The target is a DUF4232 domain-containing protein from Streptomyces: MAIEAGSVCTSLTDRRYEVSCGTTAFGDIRYNCTAGQRVRCPRTAAVTLRNVGRIPMAVIVVSGVREGDRRFAPPTALAPGSTVTLRPRPEGGYFFDILVRSVKPGHGVVKVLAVR

The starting binder is an antibody Fv: VH: DVQLQESGPSLVKPSQTLSLTCSVTGDSITNGLWSWIRKFPGNRLEYMGYVDYGGSAYYNPSLKSRISITRDTSKNQYYLDLNSVTTEDTATYYCANRNLDYWGQGTLVTVSA VL: DIVLTQSPATLSVTPGNSVSLSCRASQSVSSVLHWYQQKSHESPRLLIKYASTLESGIPSRFSGSGSGTDFTLSINSVETEDFGMYFCQQEYSSPPTFGGGTKLEIK

Predicted structure:
Amino acid sequence: MAIEAGSVCTSLTDRRYEVSCGTTAFGDIRYNCTAGQRVRCPRTAAVTLRNVGRIPMAVIVVSGVREGDRRFAPPTALAPGSTVTLRPRPEGGYFFDILVRSVKPGHGVVKVLAVR
Amino acid sequence: DVQLQESGPSLVKPSQTLSLTCSVTGDSITNGLWSWIRKFPGNRLEYMGYVDYGGSAYYNPSLKSRISITRDTSKNQYYLDLNSVTTEDTATYYCANRNLDYWGQGTLVTVSA
Amino acid sequence: DIVLTQSPATLSVTPGNSVSLSCRASQSVSSVLHWYQQKSHESPRLLIKYASTLESGIPSRFSGSGSGTDFTLSINSVETEDFGMYFCQQEYSSPPTFGGGTKLEIK
Repeated sequence: MAIEAGSVCTSLTDRRYEVSCGTTAFGDIRYNCTAGQRVRCPRTAAVTLRNVGRIPMAVIVVSGVREGDRRFAPPTALAPGSTVTLRPRPEGGYFFDILVRSVKPGHGVVKVLAVR
Repeated sequence: DVQLQESGPSLVKPSQTLSLTCSVTGDSITNGLWSWIRKFPGNRLEYMGYVDYGGSAYYNPSLKSRISITRDTSKNQYYLDLNSVTTEDTATYYCANRNLDYWGQGTLVTVSA
Repeated sequence: DIVLTQSPATLSVTPGNSVSLSCRASQSVSSVLHWYQQKSHESPRLLIKYASTLESGIPSRFSGSGSGTDFTLSINSVETEDFGMYFCQQEYSSPPTFGGGTKLEIK
């Protein structure tokens, strides 16, 4: 299930681990690409998120320059009502995933506003 | 209240495949990313890889020709297979979530003729 | 691979004294550096995440600092339960790597 504008990711406060918000495919957060296929996997340039819940959230971009080179960015805080645009590092690289978790007790709710 | 438990053989012969199971209770494995880590004699730790929500795996390049991490969501388990082992693969093997908040108790696997 | 060098390899301390453990990275890991404690016959226990954030349930006598390549774990007023191995770990760049550890032992 590909993330798109309007998609919602939830995280539960009783978890001590991160939850993936992406499709989790080879090479891209949106597209389920099969390794070794001739078809080039489309690449996501940016994802804009809003915290539509009542608790603070942390979000982590997973990106890299090539398929096996996953880098986990430091967490970006996303306060209730706040918006953030996430991009791969380096720009133009692979956008593998977004990990989300709640920072305080309560259900965390993050809405995807835009995908490019 | 997530718990992880390793299981599998404690002795494996050289050239065989080392196969371990991690059983997860307290949450669905589809809600996280799940790792294998090993600790060699002499206290050196090595991150082996993880399997993500969609079942795709990342592997440490030092192991990539020999390692497979898979899962069975109906059993709430994920697995390590390490092919063509040698005595240098003797270690305590841990399952854990990706951000290493939850660890299993560890299982010692000895590779010996 | 990013090499993490921990020093000292062994640190002997009398309970009640304070100590600092060093972890140096071969290249920048930003702040994506974590600290673990492992006692004999136990699994590693996360103490500090992202260089300085104390994990829930960890005593406040533990603290972490640093960014880039130089990181420090500090224990203020060591207690007898603190003896064991301490590891740093980076996950900024693949593959994630661990330091060689510092053994904290009673003097």

Binder residues carry the prefix H: or L: for the heavy or light chain, and target residues carry none. Numbering is sequential along each chain and follows no antibody scheme. Nothing here has been measured, and all structures and effects on binding are a model's predictions.

The site consists mostly of loops. The heavy chain gathers around Tyr17, with salt bridges from H:Asp27 to Arg15 and from H:Arg98 to Glu18. The light chain meets the stretch from Arg70 to Pro75. Each mutation is made in the working design, the best so far, which at first is the starting Fv.

## Design 1: L:Val32 to Ile

When L:Val32 is mutated to Ile, predicted binding declines. The valine, in CDR-L1, rests against Pro74, whereas the isoleucine variant cannot be placed reliably on the target. A close fit against the rigid proline ring may leave little room for an extra carbon. Valine stays.

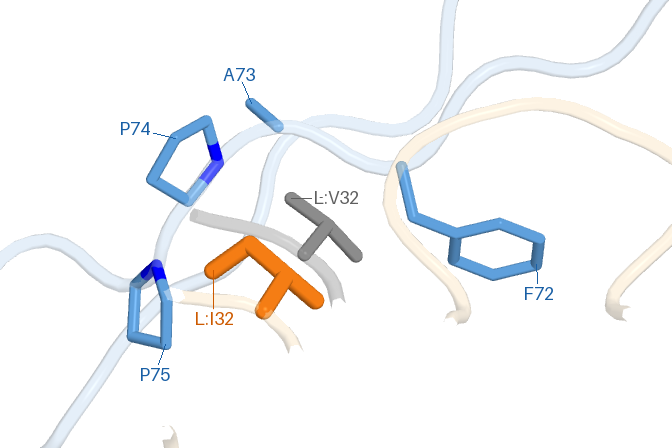
L:Val32 to Ile, with the old side chain in gray, the new one in orange, and target residues Phe72, Ala73, Pro74 and Pro75 in blue. Here and below, any dashes link polar atoms that lie close in one sampled model; the description keeps to bonds found in a majority of the models.

## Design 2: H:Ser28 to Val

Once H:Ser28 becomes Val, the binder is predicted to grip more tightly than the working design does. Neither residue makes a lasting target contact from this CDR-H1 position, but nearby H:Leu33 gains packing against Glu18 and Val19. The benefit seems indirect, perhaps because branched valine favors a different loop shape. The mutation is carried forward.

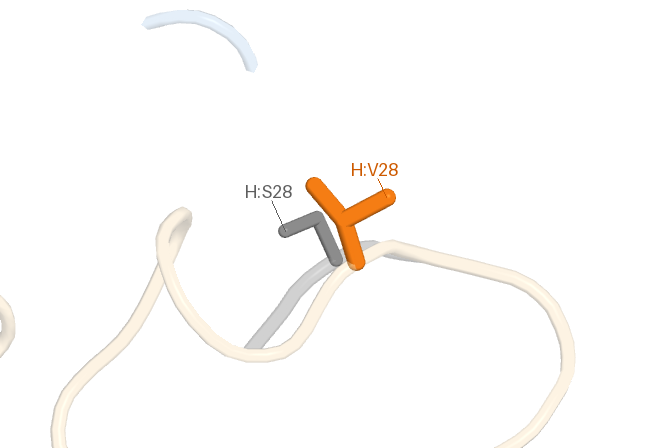
H:Ser28 to Val, with the old binder laid onto the new pose and no target residue near enough to draw.

## Design 3: L:Ser94 to Arg

Set against the working design, L:Ser94 to Arg is computed to be far worse. The CDR-L3 serine lies against Arg70 and hydrogen-bonds to its backbone. With arginine, no dependable binding arrangement emerges, so a long cation beside Arg70 may be hard to accommodate in this complex. Serine is retained.

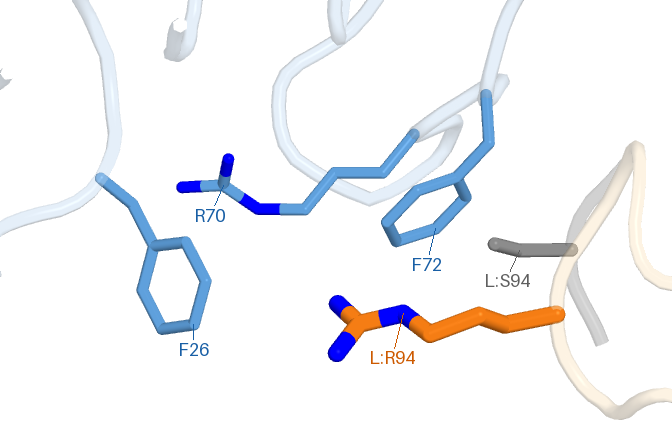
L:Ser94 to Arg beside target residues Phe26, Arg70 and Phe72.

## Design 4: H:Arg98 to Ser

Swap H:Arg98 for Ser and the model gives a much weaker binder. This CDR-H3 arginine links the two main target loops, pairing with Glu18 and leaning on Phe72. Serine has neither the charge nor the reach for this, which probably explains why the variant has no well-defined placement. Arginine stays.

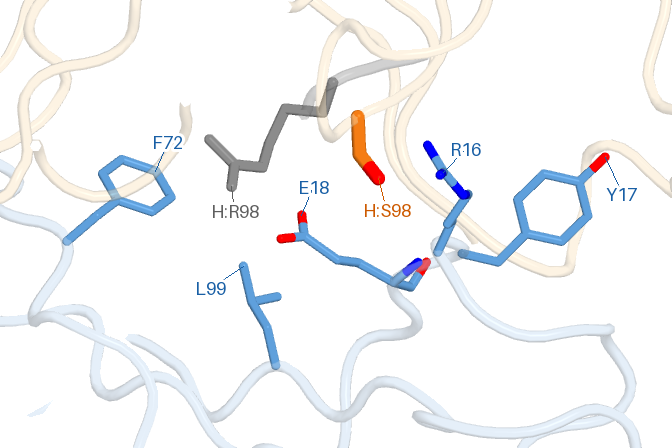
H:Arg98 to Ser, laid onto the earlier pose, with target residues Arg16, Tyr17, Glu18, Phe72 and Leu99.

## Design 5: H:Tyr50 to Val

When H:Tyr50 is changed to Val, modelled binding falls sharply. The CDR-H2 tyrosine only grazes Phe72, yet the docking becomes uncertain without it. So slight a contact does not explain the loss, although the ring may brace the neighboring binder loops. The mutation is dropped.

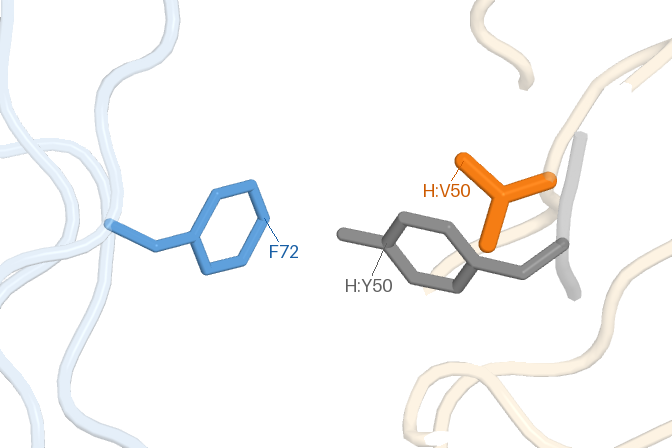
H:Tyr50 to Val near target residue Phe72.

## Design 6: H:Asn97 to Met

Once H:Asn97 becomes Met, the expected grip is looser. Asparagine, at the base of CDR-H3, sits at the fringe of Arg16 and Tyr17. Methionine packs against Tyr17 and H:Leu33 gains Leu99, but H:Trp34 loses Tyr17, H:Leu33 loses Val19 and H:Asp101 loses Arg16. The longer side chain appears to win its contact at its neighbors' expense, and asparagine is kept.

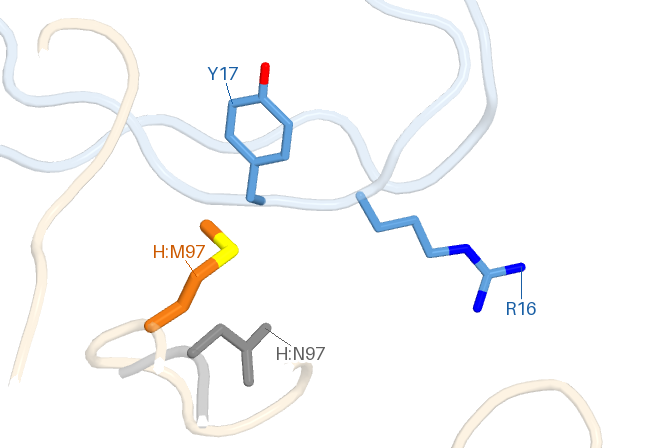
H:Asn97 to Met beside target residues Arg16 and Tyr17.

## Design 7: L:Tyr50 to Arg

For L:Tyr50 to Arg, the prediction is far worse than for the working design. The CDR-L2 tyrosine lies against Pro75, a commonly favorable pairing of aromatic and proline rings. The arginine variant finds no convincing fit, plausibly because it gives up that ring and brings positive charge toward Arg101. Tyrosine remains.

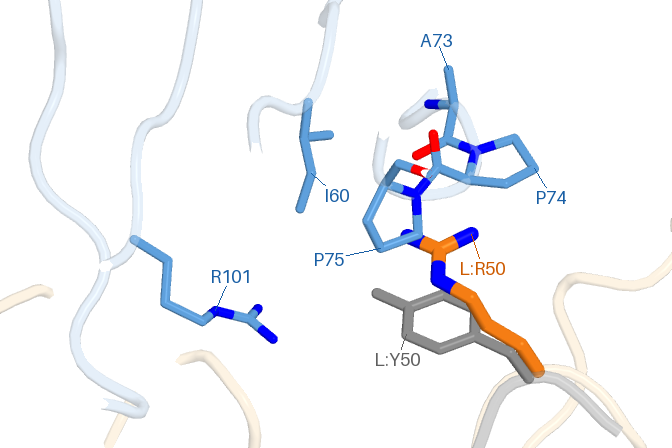
L:Tyr50 to Arg, laid onto the earlier pose, with target residues Ile60, Pro74, Pro75 and Arg101.

## Design 8: L:Ser30 to Gly

Replace L:Ser30 with Gly and the binder ends up much weaker in the model. Serine merely brushes Pro74, so lost contact hardly accounts for the uncertain placement that follows. Glycine may loosen CDR-L1, which also presents L:Val32 to the same proline. The working design is unchanged.

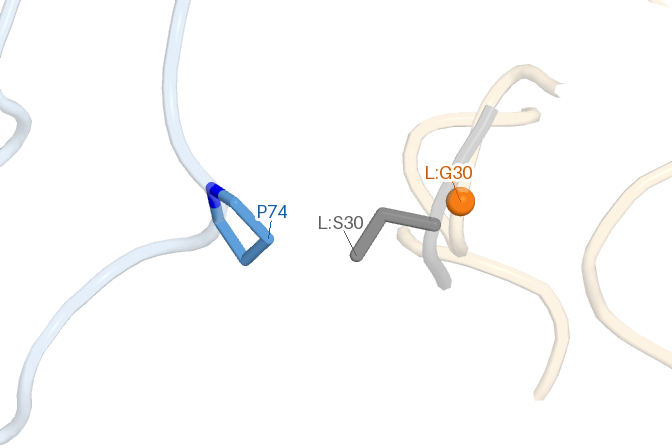
L:Ser30 to Gly near target residue Pro74.

## Design 9: L:Tyr92 to Glu

When L:Tyr92 is mutated to Glu, predicted binding drops steeply. The CDR-L3 tyrosine packs against Arg71 while its backbone hydrogen-bonds to that of Phe72. Glutamate could in principle pair with an arginine, but no trustworthy complex results. The broad ring probably supports the backbone pairing in a way that charge cannot, and tyrosine is kept.

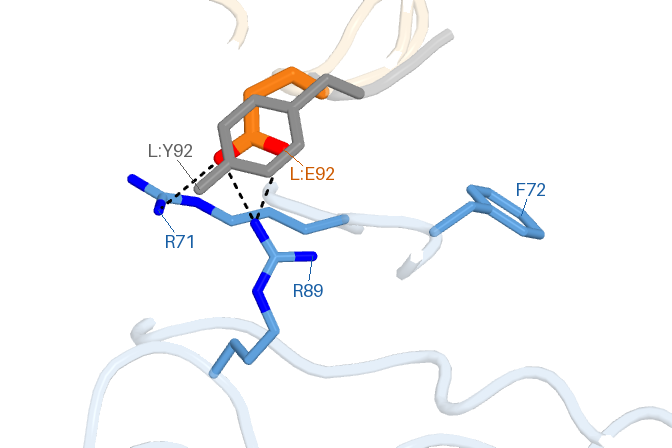
L:Tyr92 to Glu with target residues Arg71, Phe72 and Arg89.

## Design 10: H:Gly32 to Arg

Once H:Gly32 becomes Arg, the binder is expected to hold more loosely. The CDR-H1 glycine lies just within reach of Glu18 and Val19. Arginine meets Tyr17, but H:Trp34 leaves that ring, H:Leu33 leaves Val19, and H:Asn99 loses its hydrogen bond to the Arg16 backbone. This suggests crowding around Tyr17, and the mutation is set aside.

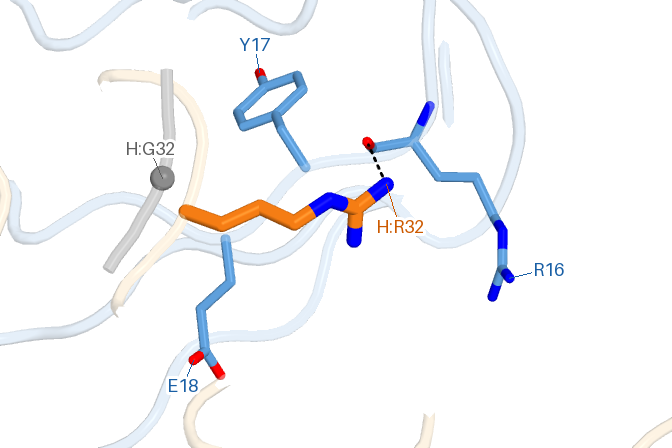
H:Gly32 to Arg beside target residues Arg16, Tyr17 and Glu18.

## Design 11: L:Ser94 to Pro

Compared with the working design, L:Ser94 to Pro is computed to be worse. Proline touches Asp69, Arg70 and Arg71 but gives up serine's hydrogen bonds to Arg70. In addition, L:Tyr92 loses its packing against Arg71 and its backbone bond to Phe72. Proline's constrained backbone may pull CDR-L3 out of register with the target loop. Serine stays.

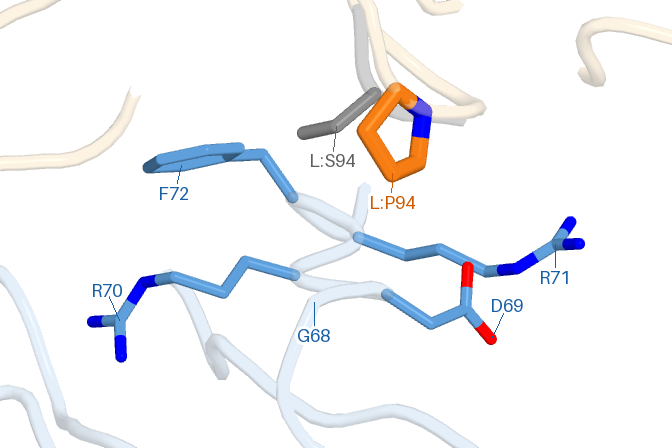
L:Ser94 to Pro with the target stretch from Gly68 to Phe72.

## Design 12: H:Leu33 to Arg

Exchange H:Leu33 for Arg and the predicted result is a weaker binder. Leucine packs from CDR-H1 against Glu18 and Val19, while arginine instead forms a salt bridge with Asp97 and touches Leu99. The new ion pair apparently fails to repay the lost packing and the cost of taking charges out of water. Leucine is retained.

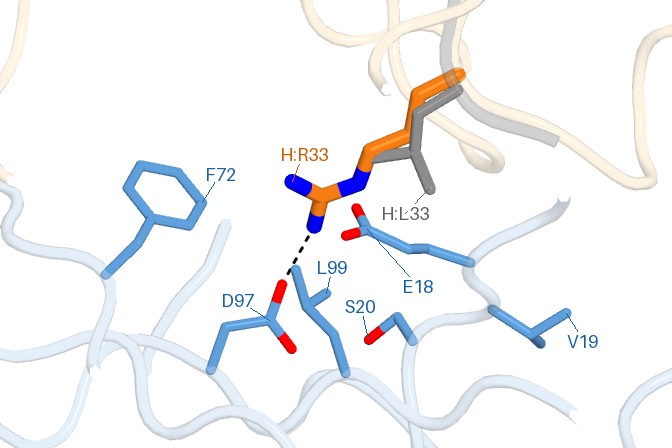
H:Leu33 to Arg among target residues including Glu18, Val19, Asp97 and Leu99.

## Design 13: H:Arg98 to Phe

When H:Arg98 is changed to Phe, modelled binding declines severely. Arginine's contacts with Glu18 and Phe72 give way to an unresolved binding mode. Phenylalanine offers the bulk that serine lacks, yet both fare badly, pointing to the Glu18 salt bridge as the likely requirement. Arginine again stays.

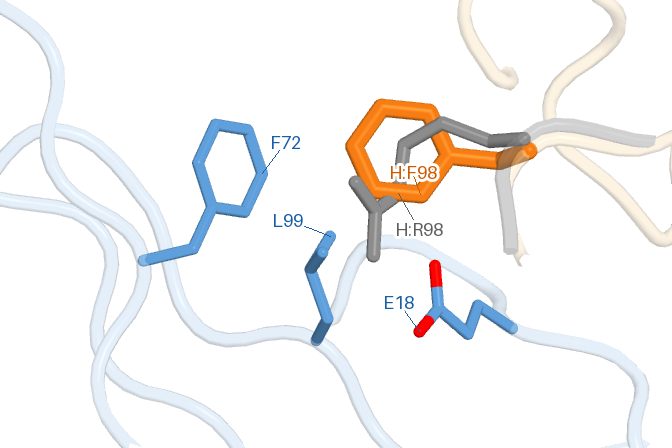
H:Arg98 to Phe, laid onto the earlier pose, with target residues Glu18, Phe72 and Leu99.

## Design 14: H:Asp52 to Tyr

Once H:Asp52 becomes Tyr, the predicted grip tightens. The CDR-H2 aspartate has no consistent partner, whereas tyrosine packs against Ser20, Phe26 and Asp97 and hydrogen-bonds to Asp97. The ring seems to fill unused space while removing a negative charge near an acidic target residue.

Elsewhere, H:Val28 gains a backbone hydrogen bond to Tyr17, H:Asn31 meets Val19 and H:Leu33 meets Leu99, although H:Tyr58 leaves Arg70 and H:Tyr102 leaves Tyr17. The mutation joins H:Val28 in the working design.

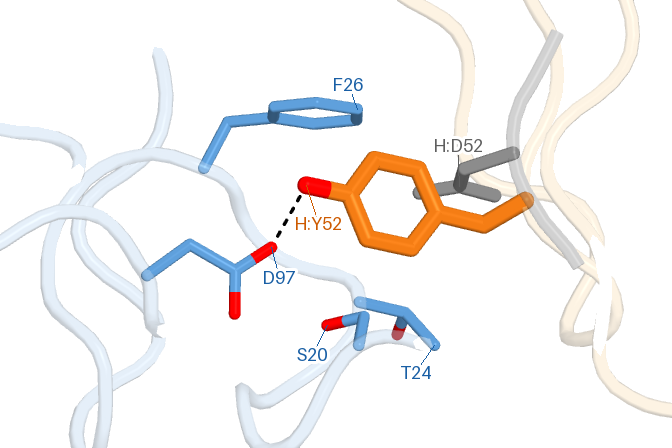
H:Asp52 to Tyr with target residues Ser20, Thr24, Phe26 and Asp97.

## Design 15: H:Gly32 to Ser

With H:Gly32 to Ser, computed binding is about equivalent to that of the working design. Both residues only skim Tyr17, Glu18 and Val19. The H:Val28 bond to Tyr17 and the H:Asn31 contact with Val19 disappear at no evident cost. The position seems to tolerate a small side chain better than arginine, but with nothing gained, glycine stays.

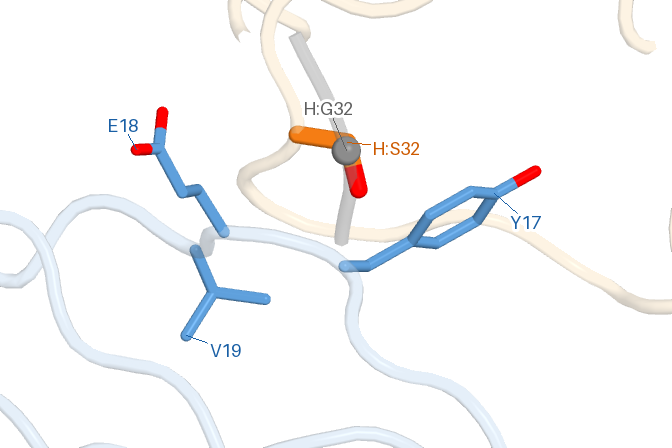
H:Gly32 to Ser beside target residues Tyr17, Glu18 and Val19.

## Design 16: L:Ser94 to Arg

Swap L:Ser94 for Arg in the present working design and the binder is predicted to be stronger. Arginine trades serine's hydrogen bonds for packing against Phe72 as well as Arg70, despite the latter's like charge. Meanwhile H:Leu33 leaves Leu99, and the hydrogen bonds from H:Tyr52 to Asp97 and from H:Ser56 to the Thr24 backbone are lost, so contacts alone do not explain the gain.

This variant differs from Design 3 only by H:Tyr52, which may settle the complex in a way that accommodates arginine. The mutation is carried forward.

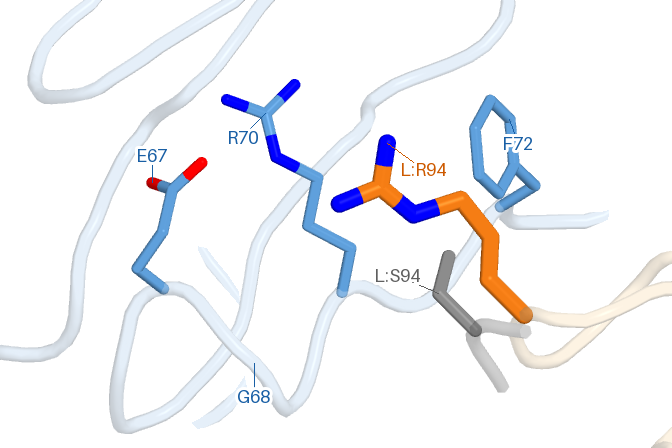
L:Ser94 to Arg with target residues Glu67, Gly68, Arg70 and Phe72.

## Design 17: H:Tyr50 to Ile

When H:Tyr50 is mutated to Ile, expected binding falls far below that of the working design. Tyrosine still has only a glancing contact with Phe72, yet isoleucine, like valine, leaves the binder's position in doubt. Both results suggest a structural role that smaller, branched side chains cannot fill. Tyrosine is kept.

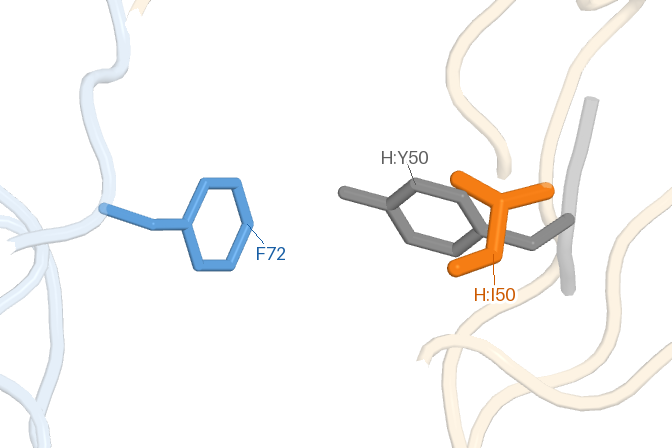
H:Tyr50 to Ile near target residue Phe72.

## The final design and its target

The best overall is Design 16, which combines H:Ser28 to Val, H:Asp52 to Tyr and L:Ser94 to Arg and is predicted to bind far better than the starting Fv.

Its sequence is: VH: DVQLQESGPSLVKPSQTLSLTCSVTGDVITNGLWSWIRKFPGNRLEYMGYVYYGGSAYYNPSLKSRISITRDTSKNQYYLDLNSVTTEDTATYYCANRNLDYWGQGTLVTVSA VL: DIVLTQSPATLSVTPGNSVSLSCRASQSVSSVLHWYQQKSHESPRLLIKYASTLESGIPSRFSGSGSGTDFTLSINSVETEDFGMYFCQQEYSRPPTFGGGTKLEIK

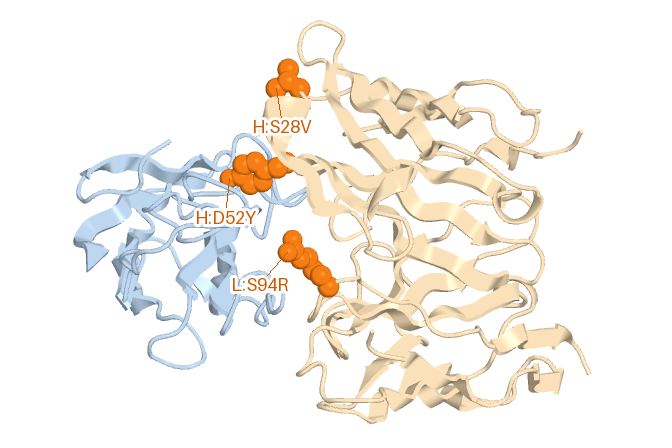
The final complex, with the target in pale blue, the binder in pale orange and the side chains that differ from the start as orange spheres.

The predictions favor a binder that holds both main target loops. On one side, H:Val2, H:Asp27, H:Asn31, H:Trp34 and H:Asn97 surround Tyr17, while acidic H:Asp27 and H:Asp101 pair with Arg16 and Arg101, respectively. On the other, compact L:Val32 meets Pro74, aromatic L:Tyr50 meets Pro75, and L:Tyr92 lies along Arg71 and Phe72 with a backbone hydrogen bond. Between them, the model prefers the long, positive H:Arg98, which reaches both Glu18 and Phe72.

Around this core, the predictions favor valine at H:28, leucine at H:33 and a tyrosine at H:52, which ends up against Ser20 and Ala25. Arginine at L:94 is favored only with that tyrosine present, so a rejected mutation can merit another try after the interface changes. The predictions disfavor long side chains at H:32 and H:97, proline at L:94, and charged replacements for the contacting light-chain tyrosines. They also favor keeping H:Tyr50 and L:Ser30, whose slight contacts understate their apparent importance.